# Mutating a minibinder against a DUF3224 protein

The target is a DUF3224 family protein from Nitrososphaerota.

Target sequence: MRVISVEEGRPKIEATILQSGLLRGIEVTNIVTYSSIPREQGGAIYTEGKGVIMTKNSDDNNETATWTGQGIAHYSGQTRRDVGSIFCRTSSNGKLAFLNNMVGVFEYESEEHGTSKGKIWEWK

Starting minibinder: SRRVLRAEMEIDLPGIDYTIEDVTVFRKSDTTFYAVAQLRLGSGRFAFVVAKVDTDIAAIPPPATYRVKGTLWGETGEWLDDVDVTVRAYLVDD

Predicted starting complex, target first:
Amino acid sequence: MRVISVEEGRPKIEATILQSGLLRGIEVTNIVTYSSIPREQGGAIYTEGKGVIMTKNSDDNNETATWTGQGIAHYSGQTRRDVGSIFCRTSSNGKLAFLNNMVGVFEYESEEHGTSKGKIWEWK
Amino acid sequence: SRRVLRAEMEIDLPGIDYTIEDVTVFRKSDTTFYAVAQLRLGSGRFAFVVAKVDTDIAAIPPPATYRVKGTLWGETGEWLDDVDVTVRAYLVDD
Repeated sequence: MRVISVEEGRPKIEATILQSGLLRGIEVTNIVTYSSIPREQGGAIYTEGKGVIMTKNSDDNNETATWTGQGIAHYSGQTRRDVGSIFCRTSSNGKLAFLNNMVGVFEYESEEHGTSKGKIWEWK
Repeated sequence: SRRVLRAEMEIDLPGIDYTIEDVTVFRKSDTTFYAVAQLRLGSGRFAFVVAKVDTDIAAIPPPATYRVKGTLWGETGEWLDDVDVTVRAYLVDD
């Protein structure tokens, strides 16, 4: 991770991470590049992200989807909670086809000791 | 030829084990730049120190020293503390 700019004395910090999990029962990995900008000292953090979702199963046609999103994070003690939006695209006609033009909302929670969990819902 | 602004930083961070892994300069204007140190903490996590320097950049003697207040940030963007910083800055030909 690295600082990529300074905005009003506040660092814009970019990171790339790998996530894995289930989307509607489909095993996926997600390569995420996101940035975080503190909006205020000790307060809200604005986030922007983009990434590639890939099916884990290597036995046949690996499918991909791309996404962009934005969120707001707050600390409560040592727990960080992010909420935001996600916008997905795919040219896949298979397992990931439901992601094409999907608008979703997410919740993400992480703790100082490295545990984190996220959930995504389609906004209909 | 263009000149590049470079910086070195000393950070007064008592009671915390760290090393400086990188220093980056972000030029805001002809009269302001930010010096940013990437720290590796004893825990293995990163932190960042941001120091604002107000000076006429074109007139920086080689080298110039600035003692400023900076801010300490965690690797995910949380503010951690205010810190005293010494910035040593200079222009090099590139």

Every structure and binding outcome here is computed rather than measured.

## The binder's sheet and strand 6

Problem: Binder Y34 touches target V6 and G9, binder F48 meets target R2, V3 and I13, and binder E78 rests on target Y75. How does binding shift with Y34→L, F48→M and E78→R?

Solution: Predicted binding falls sharply, so the starting design remains our template, the best design so far. No reliable pose emerges to explain the loss.

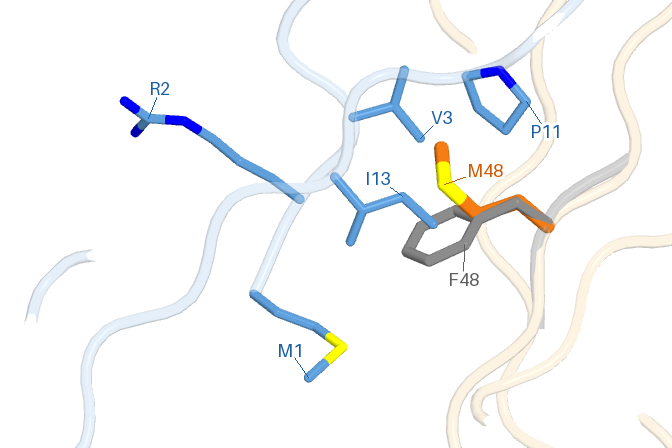
F48→M near target V3 and I13, overlaid on the earlier pose, with the old side chain gray, the new orange and target residues blue. Throughout, dashed lines are the polar contacts of just the one model drawn; only those that persist from model to model count as bonds in the text.

Problem: Binder W79 lies against target Q41. What is the effect of W79→H?

Solution: It is unfavourable: modelled binding suffers, and the template stays. The variant cannot be placed confidently, hinting that this interface depends on the larger ring.

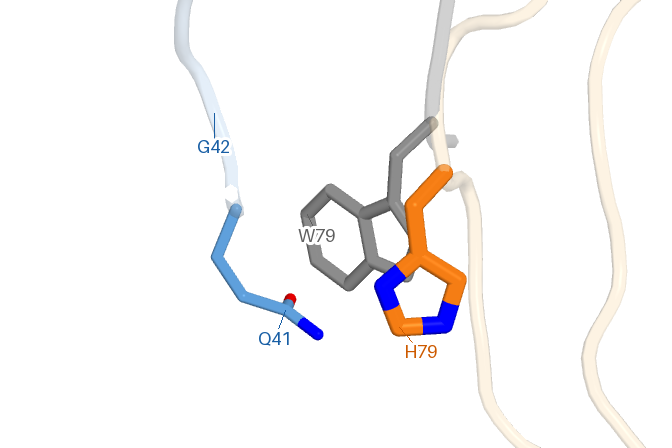
W79→H beside target Q41 and G42.

Problem: Binder Q38 grazes target M1 and R2, while binder E78 contacts target Y75. After Q38→W and E78→R, how does the variant compare?

Solution: It is predicted to bind better and becomes the template. W38 only brushes target M1, while R78 keeps target Y75 and hydrogen-bonds to the backbone of target G77. That bond may help, but neither mutation is tested alone.

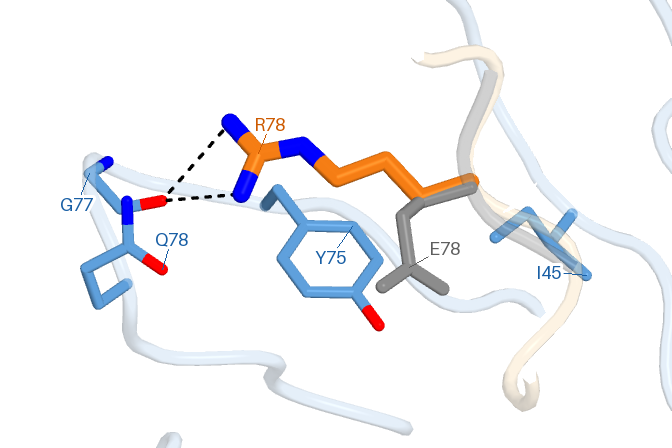
E78→R near target Y75 and G77.

Problem: Binder D12 has no steady contact, F48 covers target M1, V3 and I13, and binder G74 skims target I13. Are D12→N, F48→V and G74→F tolerated?

Solution: Yes, predicted affinity improves greatly, and all three carry forward. V48 meets target V3 and P11, while N12 and F74 find no steady partner. The pose shifts, sacrificing hydrogen bonds to target G9 and Y75 but settling binder W38 onto target M1, R2 and V3. The smaller valine may make room for tryptophan, though its contribution is not isolated.

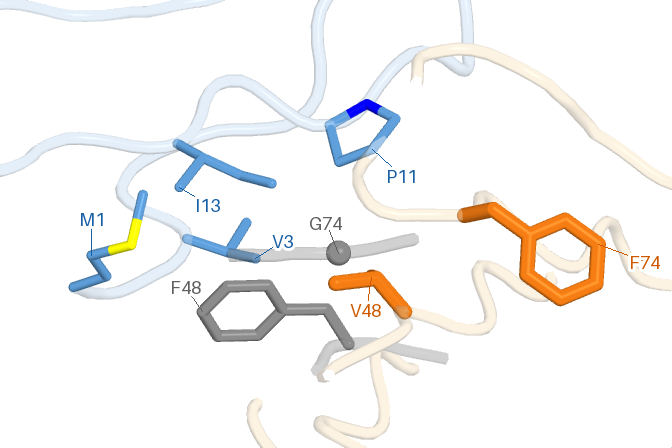
F48→V and G74→F with target V3, P11 and I13.

## The aromatic face and the loop before strand 6

Problem: Binder F26 spans target V3 through V6, W38 covers target M1 through V3 and I13, and binder T76 touches target Y75. Which way does binding move with F26→S, W38→F and T76→L?

Solution: Steeply downward in the prediction, so the template stands. S26 keeps only target V6, F38 scarcely reaches target V3, and L76 moves to target I13, S36, P38 and I45. Reducing two large aromatic side chains probably uncovers hydrophobic surface.

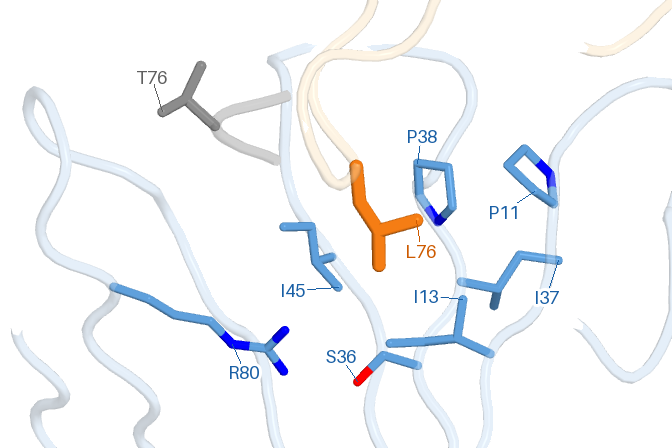
T76→L near target I13, S36, P38 and I45, with the old binder overlaid on the new pose.

Problem: Binder R78 now only brushes target Q41 and G42. What does R78→A do?

Solution: The predicted effect is about neutral, and the template keeps arginine. Alanine brushes the same residues, suggesting that the long side chain adds little in this pose. Binder K28 loses its hydrogen bond to the target V6 backbone without evident cost.

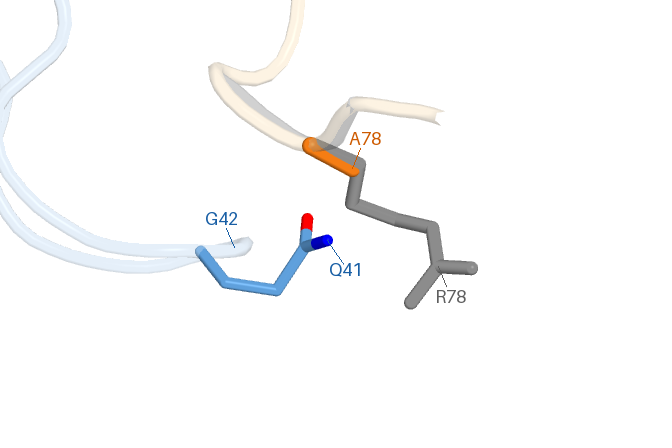
R78→A beside target Q41 and G42.

Problem: Binder F46 covers target M1 and I13, T76 meets target Y75, and R78 grazes target Q41 and G42. How does a variant with F46→R, T76→S and R78→L compare?

Solution: It binds far worse in the model and is dropped. S76 retains target Y75 and L78 settles against target Q41 and G42, but R46 hardly reaches target M1. Putting a charge against hydrophobic residues is the likeliest cost.

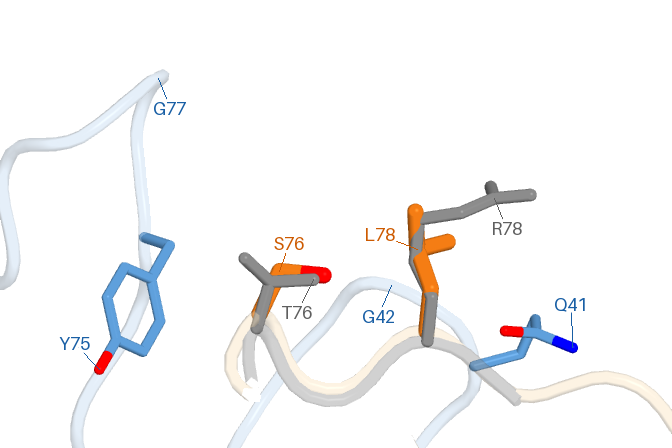
T76→S and R78→L near target Q41, G42 and Y75.

Problem: Binder F26 lies along target V3 through V6, and R78 skims target Q41 and G42. Does affinity survive F26→I and R78→A?

Solution: No, much predicted affinity is lost, and the template holds. I26 contacts only target S5, and the backbone bond between binder G77 and target G42 disappears. Since R78→A alone is neutral, the loss points to F26→I. A branched side chain apparently cannot cover this strand as a flat ring does.

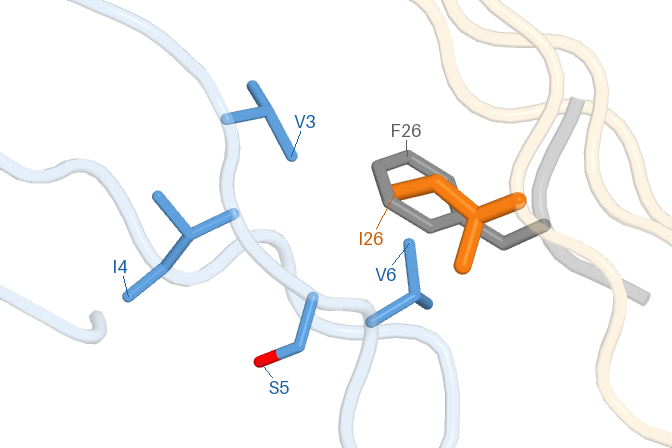
F26→I along target V3, I4, S5 and V6.

Problem: Binder R45 hydrogen-bonds to target Q78, F46 contacts target M1 and I13, and R78 brushes target Q41 and G42. How does binding respond to R45→E, F46→I and R78→E?

Solution: Computed binding drops heavily, and nothing carries forward. E45 and I46 make no steady contact, while E78 stays peripheral. Lost packing and the missing hydrogen bond could both matter.

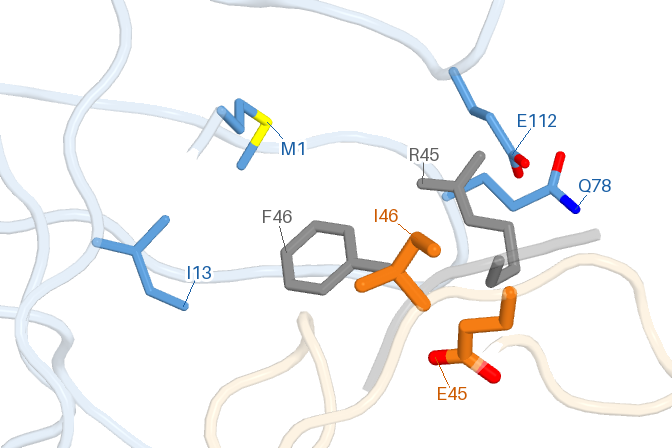
F46→I and R45→E with target M1, I13, Q78 and E112.

## Around target P11 and Q41

Problem: Binder W79 now rests on target E40 and Q41, and its backbone hydrogen-bonds to the latter. What effect does W79→H have on this template?

Solution: Predicted binding is roughly unaltered, and tryptophan stays. H79 has no steady contact, and binder G77 loses its bond to target G42. The same mutation hurts the starting design, so better packing elsewhere may now compensate.

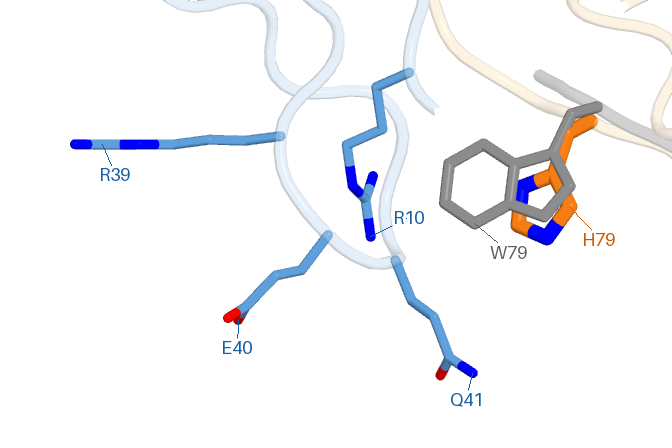
W79→H near target E40 and Q41.

Problem: Binder V50 sits against target V6 and P11, while R78 grazes target Q41 and G42. Following V50→I and R78→Q, how does the binder compare?

Solution: It is expected to bind worse and is set aside. Q78 remains peripheral. I50 adds target R10, but binder V48 loses target P11, suggesting that extra bulk props the surfaces apart.

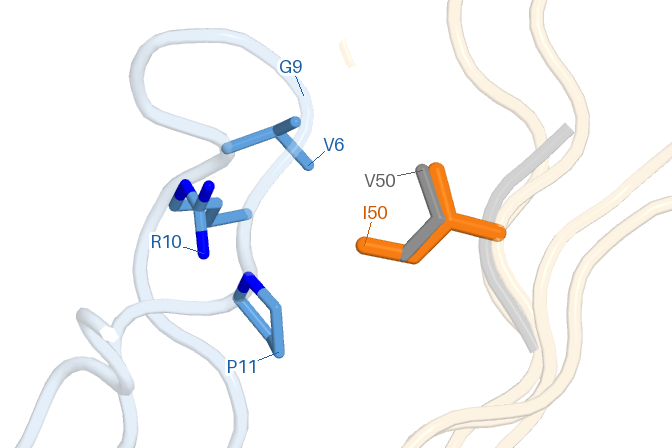
V50→I among target V6, R10 and P11.

Problem: Binder W79 leans on target E40 and Q41. Is W79→N tolerated?

Solution: No, modelled affinity falls greatly, leaving the template unchanged. N79 has no steady contact, the pose shifts, and binder F46 loses target M1. Histidine also loses contact on this template at little cost, so local contacts alone do not explain the difference.

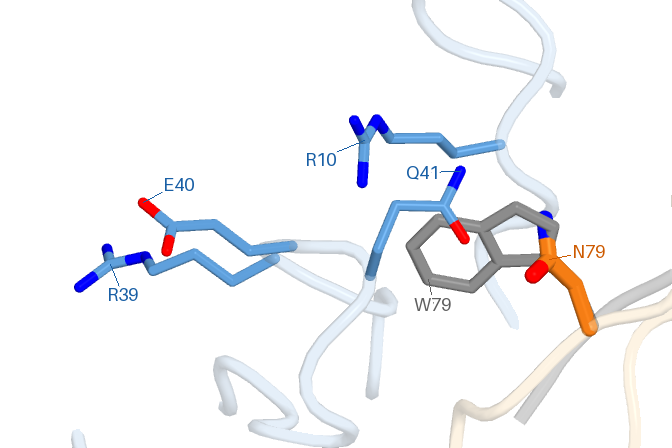
W79→N near target E40 and Q41.

## The target strand from V3 to V6

Problem: Binder F26 covers target V3 through V6, and K28 hydrogen-bonds to the target V6 backbone. How does binding shift with F26→Y and K28→N?

Solution: It shifts far downward in the prediction, and neither is kept. Y26 hydrogen-bonds to the target V3 backbone but loses target I4, while N28 disengages. Because the K28 bond vanishes harmlessly with R78→A, tyrosine's hydroxyl is the stronger suspect, perhaps displacing the ring.

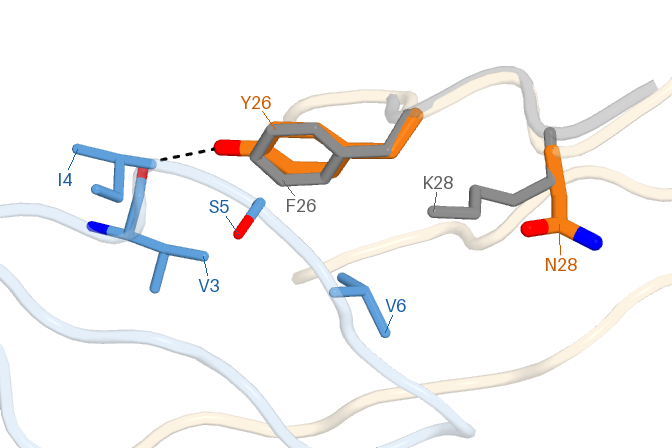
F26→Y and K28→N along target V3 through V6.

Problem: Binder F26 spans target V3 through V6, V36 touches target V3, and E75 skims target I45 and Y75. What is the effect of F26→L, V36→L and E75→W?

Solution: It is strongly unfavourable to predicted binding, so the template remains. L36 keeps target V3 and W75 rests on target Y75, but L26 reaches only target S5. The resemblance to I26 suggests that the missing ring matters.

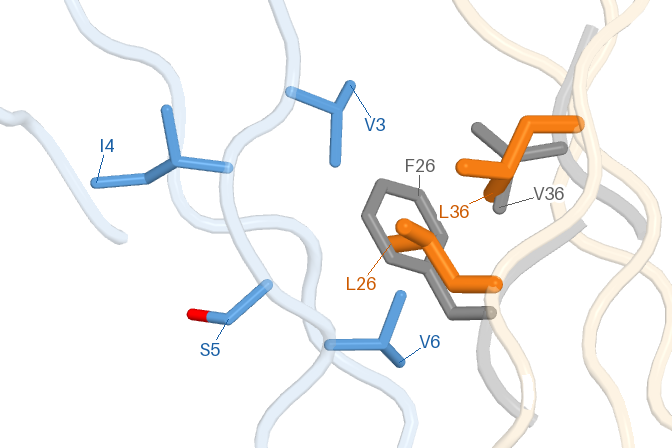
F26→L and V36→L beside target V3 through V6.

## The target loop around G42

Problem: Binder W79 contacts target E40 and Q41, with a backbone hydrogen bond to the latter. After W79→F, how does the variant compare?

Solution: It is predicted to bind better and becomes the template. F79 lies against target G42, binder G77 switches its backbone bond from target G42 to G43, and binder E75 hydrogen-bonds to target Y75. A compact, nonpolar ring may suit glycine's exposed backbone better than bulky tryptophan or polar histidine and asparagine.

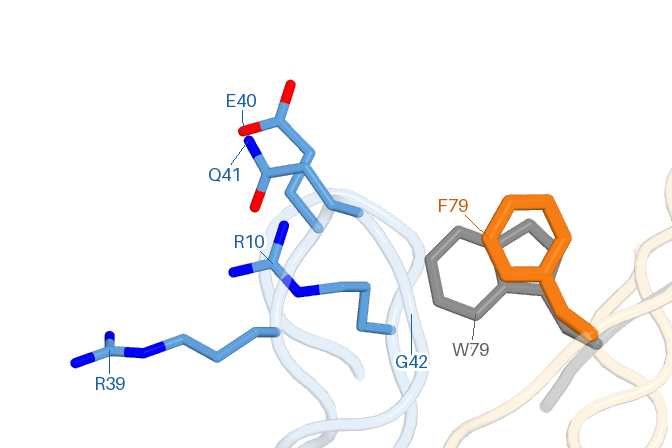
W79→F near target E40, Q41 and G42.

## Target M1, I13 and their neighbours

Problem: Binder W38 covers target M1, R2, V3 and I13. Is W38→K tolerated?

Solution: No, predicted affinity declines, and tryptophan stays. K38 offers only a hydrogen bond to the target M1 backbone, probably a poor exchange for broad aromatic packing.

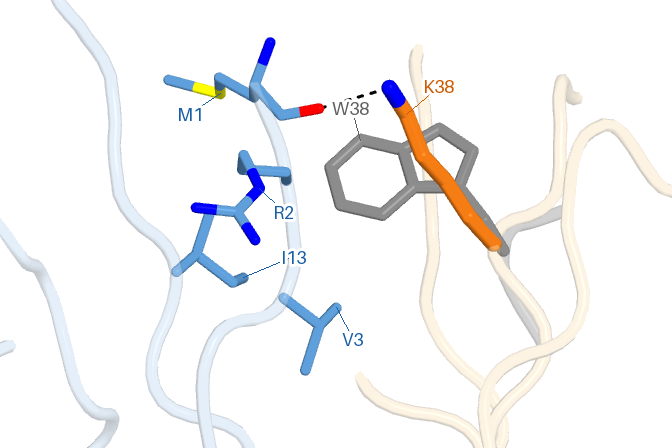
W38→K with target M1, R2, V3 and I13.

Problem: Binder Y34 meets target V6 and G9, F46 covers target M1 and I13, and V50 touches target V6 and P11. Where does binding go with Y34→W, F46→M and V50→L?

Solution: Sharply downward in the model, so none is adopted. W34 keeps its partners and L50 adds target R10, but M46 disengages and binder V48 loses target P11. Lost packing and crowding plausibly outweigh a new salt bridge between binder R45 and target E112.

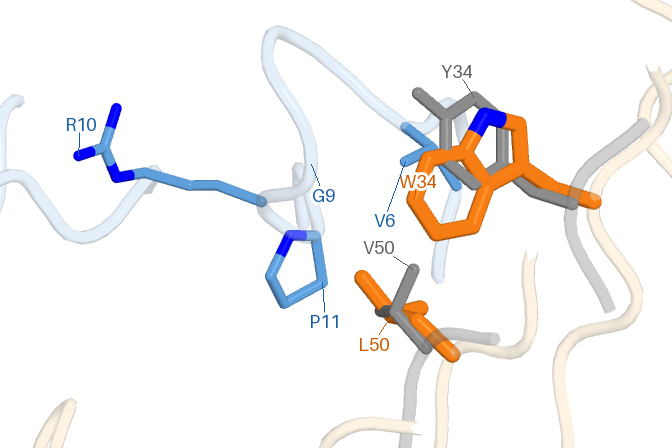
V50→L and Y34→W near target V6, G9, R10 and P11.

Problem: Binder R45 lightly touches target Y75, Q78 and E112, while binder F46 rests on target M1 and I13. What do R45→L and F46→I do?

Solution: Predicted binding suffers badly, and the template stands. Neither new side chain holds a steady contact. Losing the F46 ring is the likelier cause, though it is never changed alone.

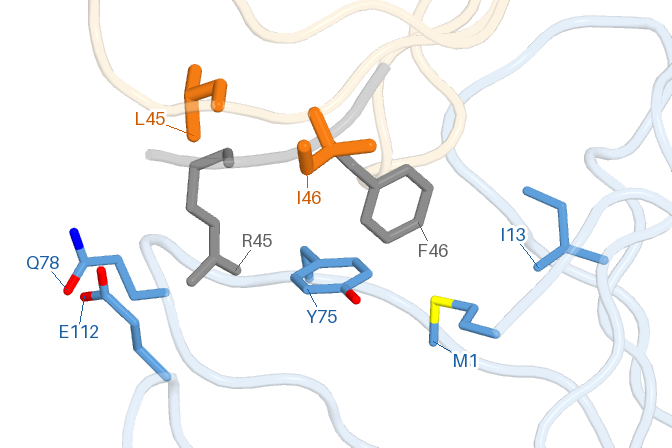
F46→I and R45→L with target M1, I13, Y75, Q78 and E112.

## The whole interface

The best design is the template made by W79→F, which also carries D12→N, Q38→W, F48→V, G74→F and E78→R. It is predicted to bind far better than the start, with a confidently modelled interface.

Final sequence: SRRVLRAEMEINLPGIDYTIEDVTVFRKSDTTFYAVAWLRLGSGRFAVVVAKVDTDIAAIPPPATYRVKGTLWFETGRFLDDVDVTVRAYLVDD

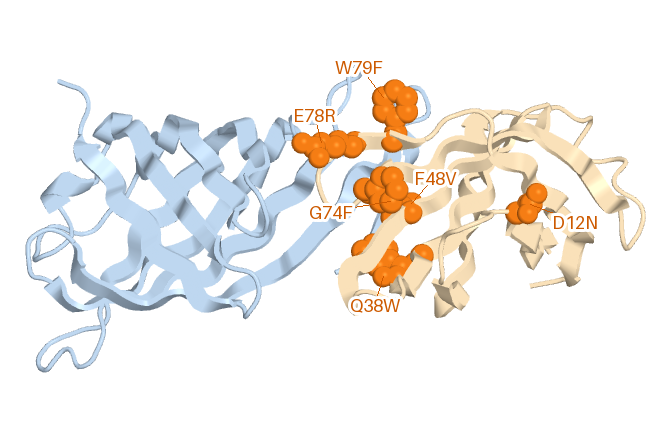
The final complex, with the target pale blue, the binder pale orange and side chains that differ from the start as orange spheres.

The predictions favor a binder that lays aromatic rings across the target's N-terminal strands. Binder F26 covers target V3 through V6, while binder W38 and F46 share target M1 and I13. The evidence is most direct for F26 and W38, since F46 changes only alongside other mutations. Compact valines appear to suit binder positions 36, 48 and 50. Binder Y34 and W73 extend the contact surface, though the former is never tested alone and the latter never mutated.

At the target's G42 loop, the predictions favor phenylalanine at binder position 79, accompanied by a backbone bond from binder G77, while position 78 tolerates alanine. They argue against asparagine at 79, extra bulk at 50, and trading the rings at 26, 38 or 46 for aliphatic or polar side chains, even when a new hydrogen bond appears in return.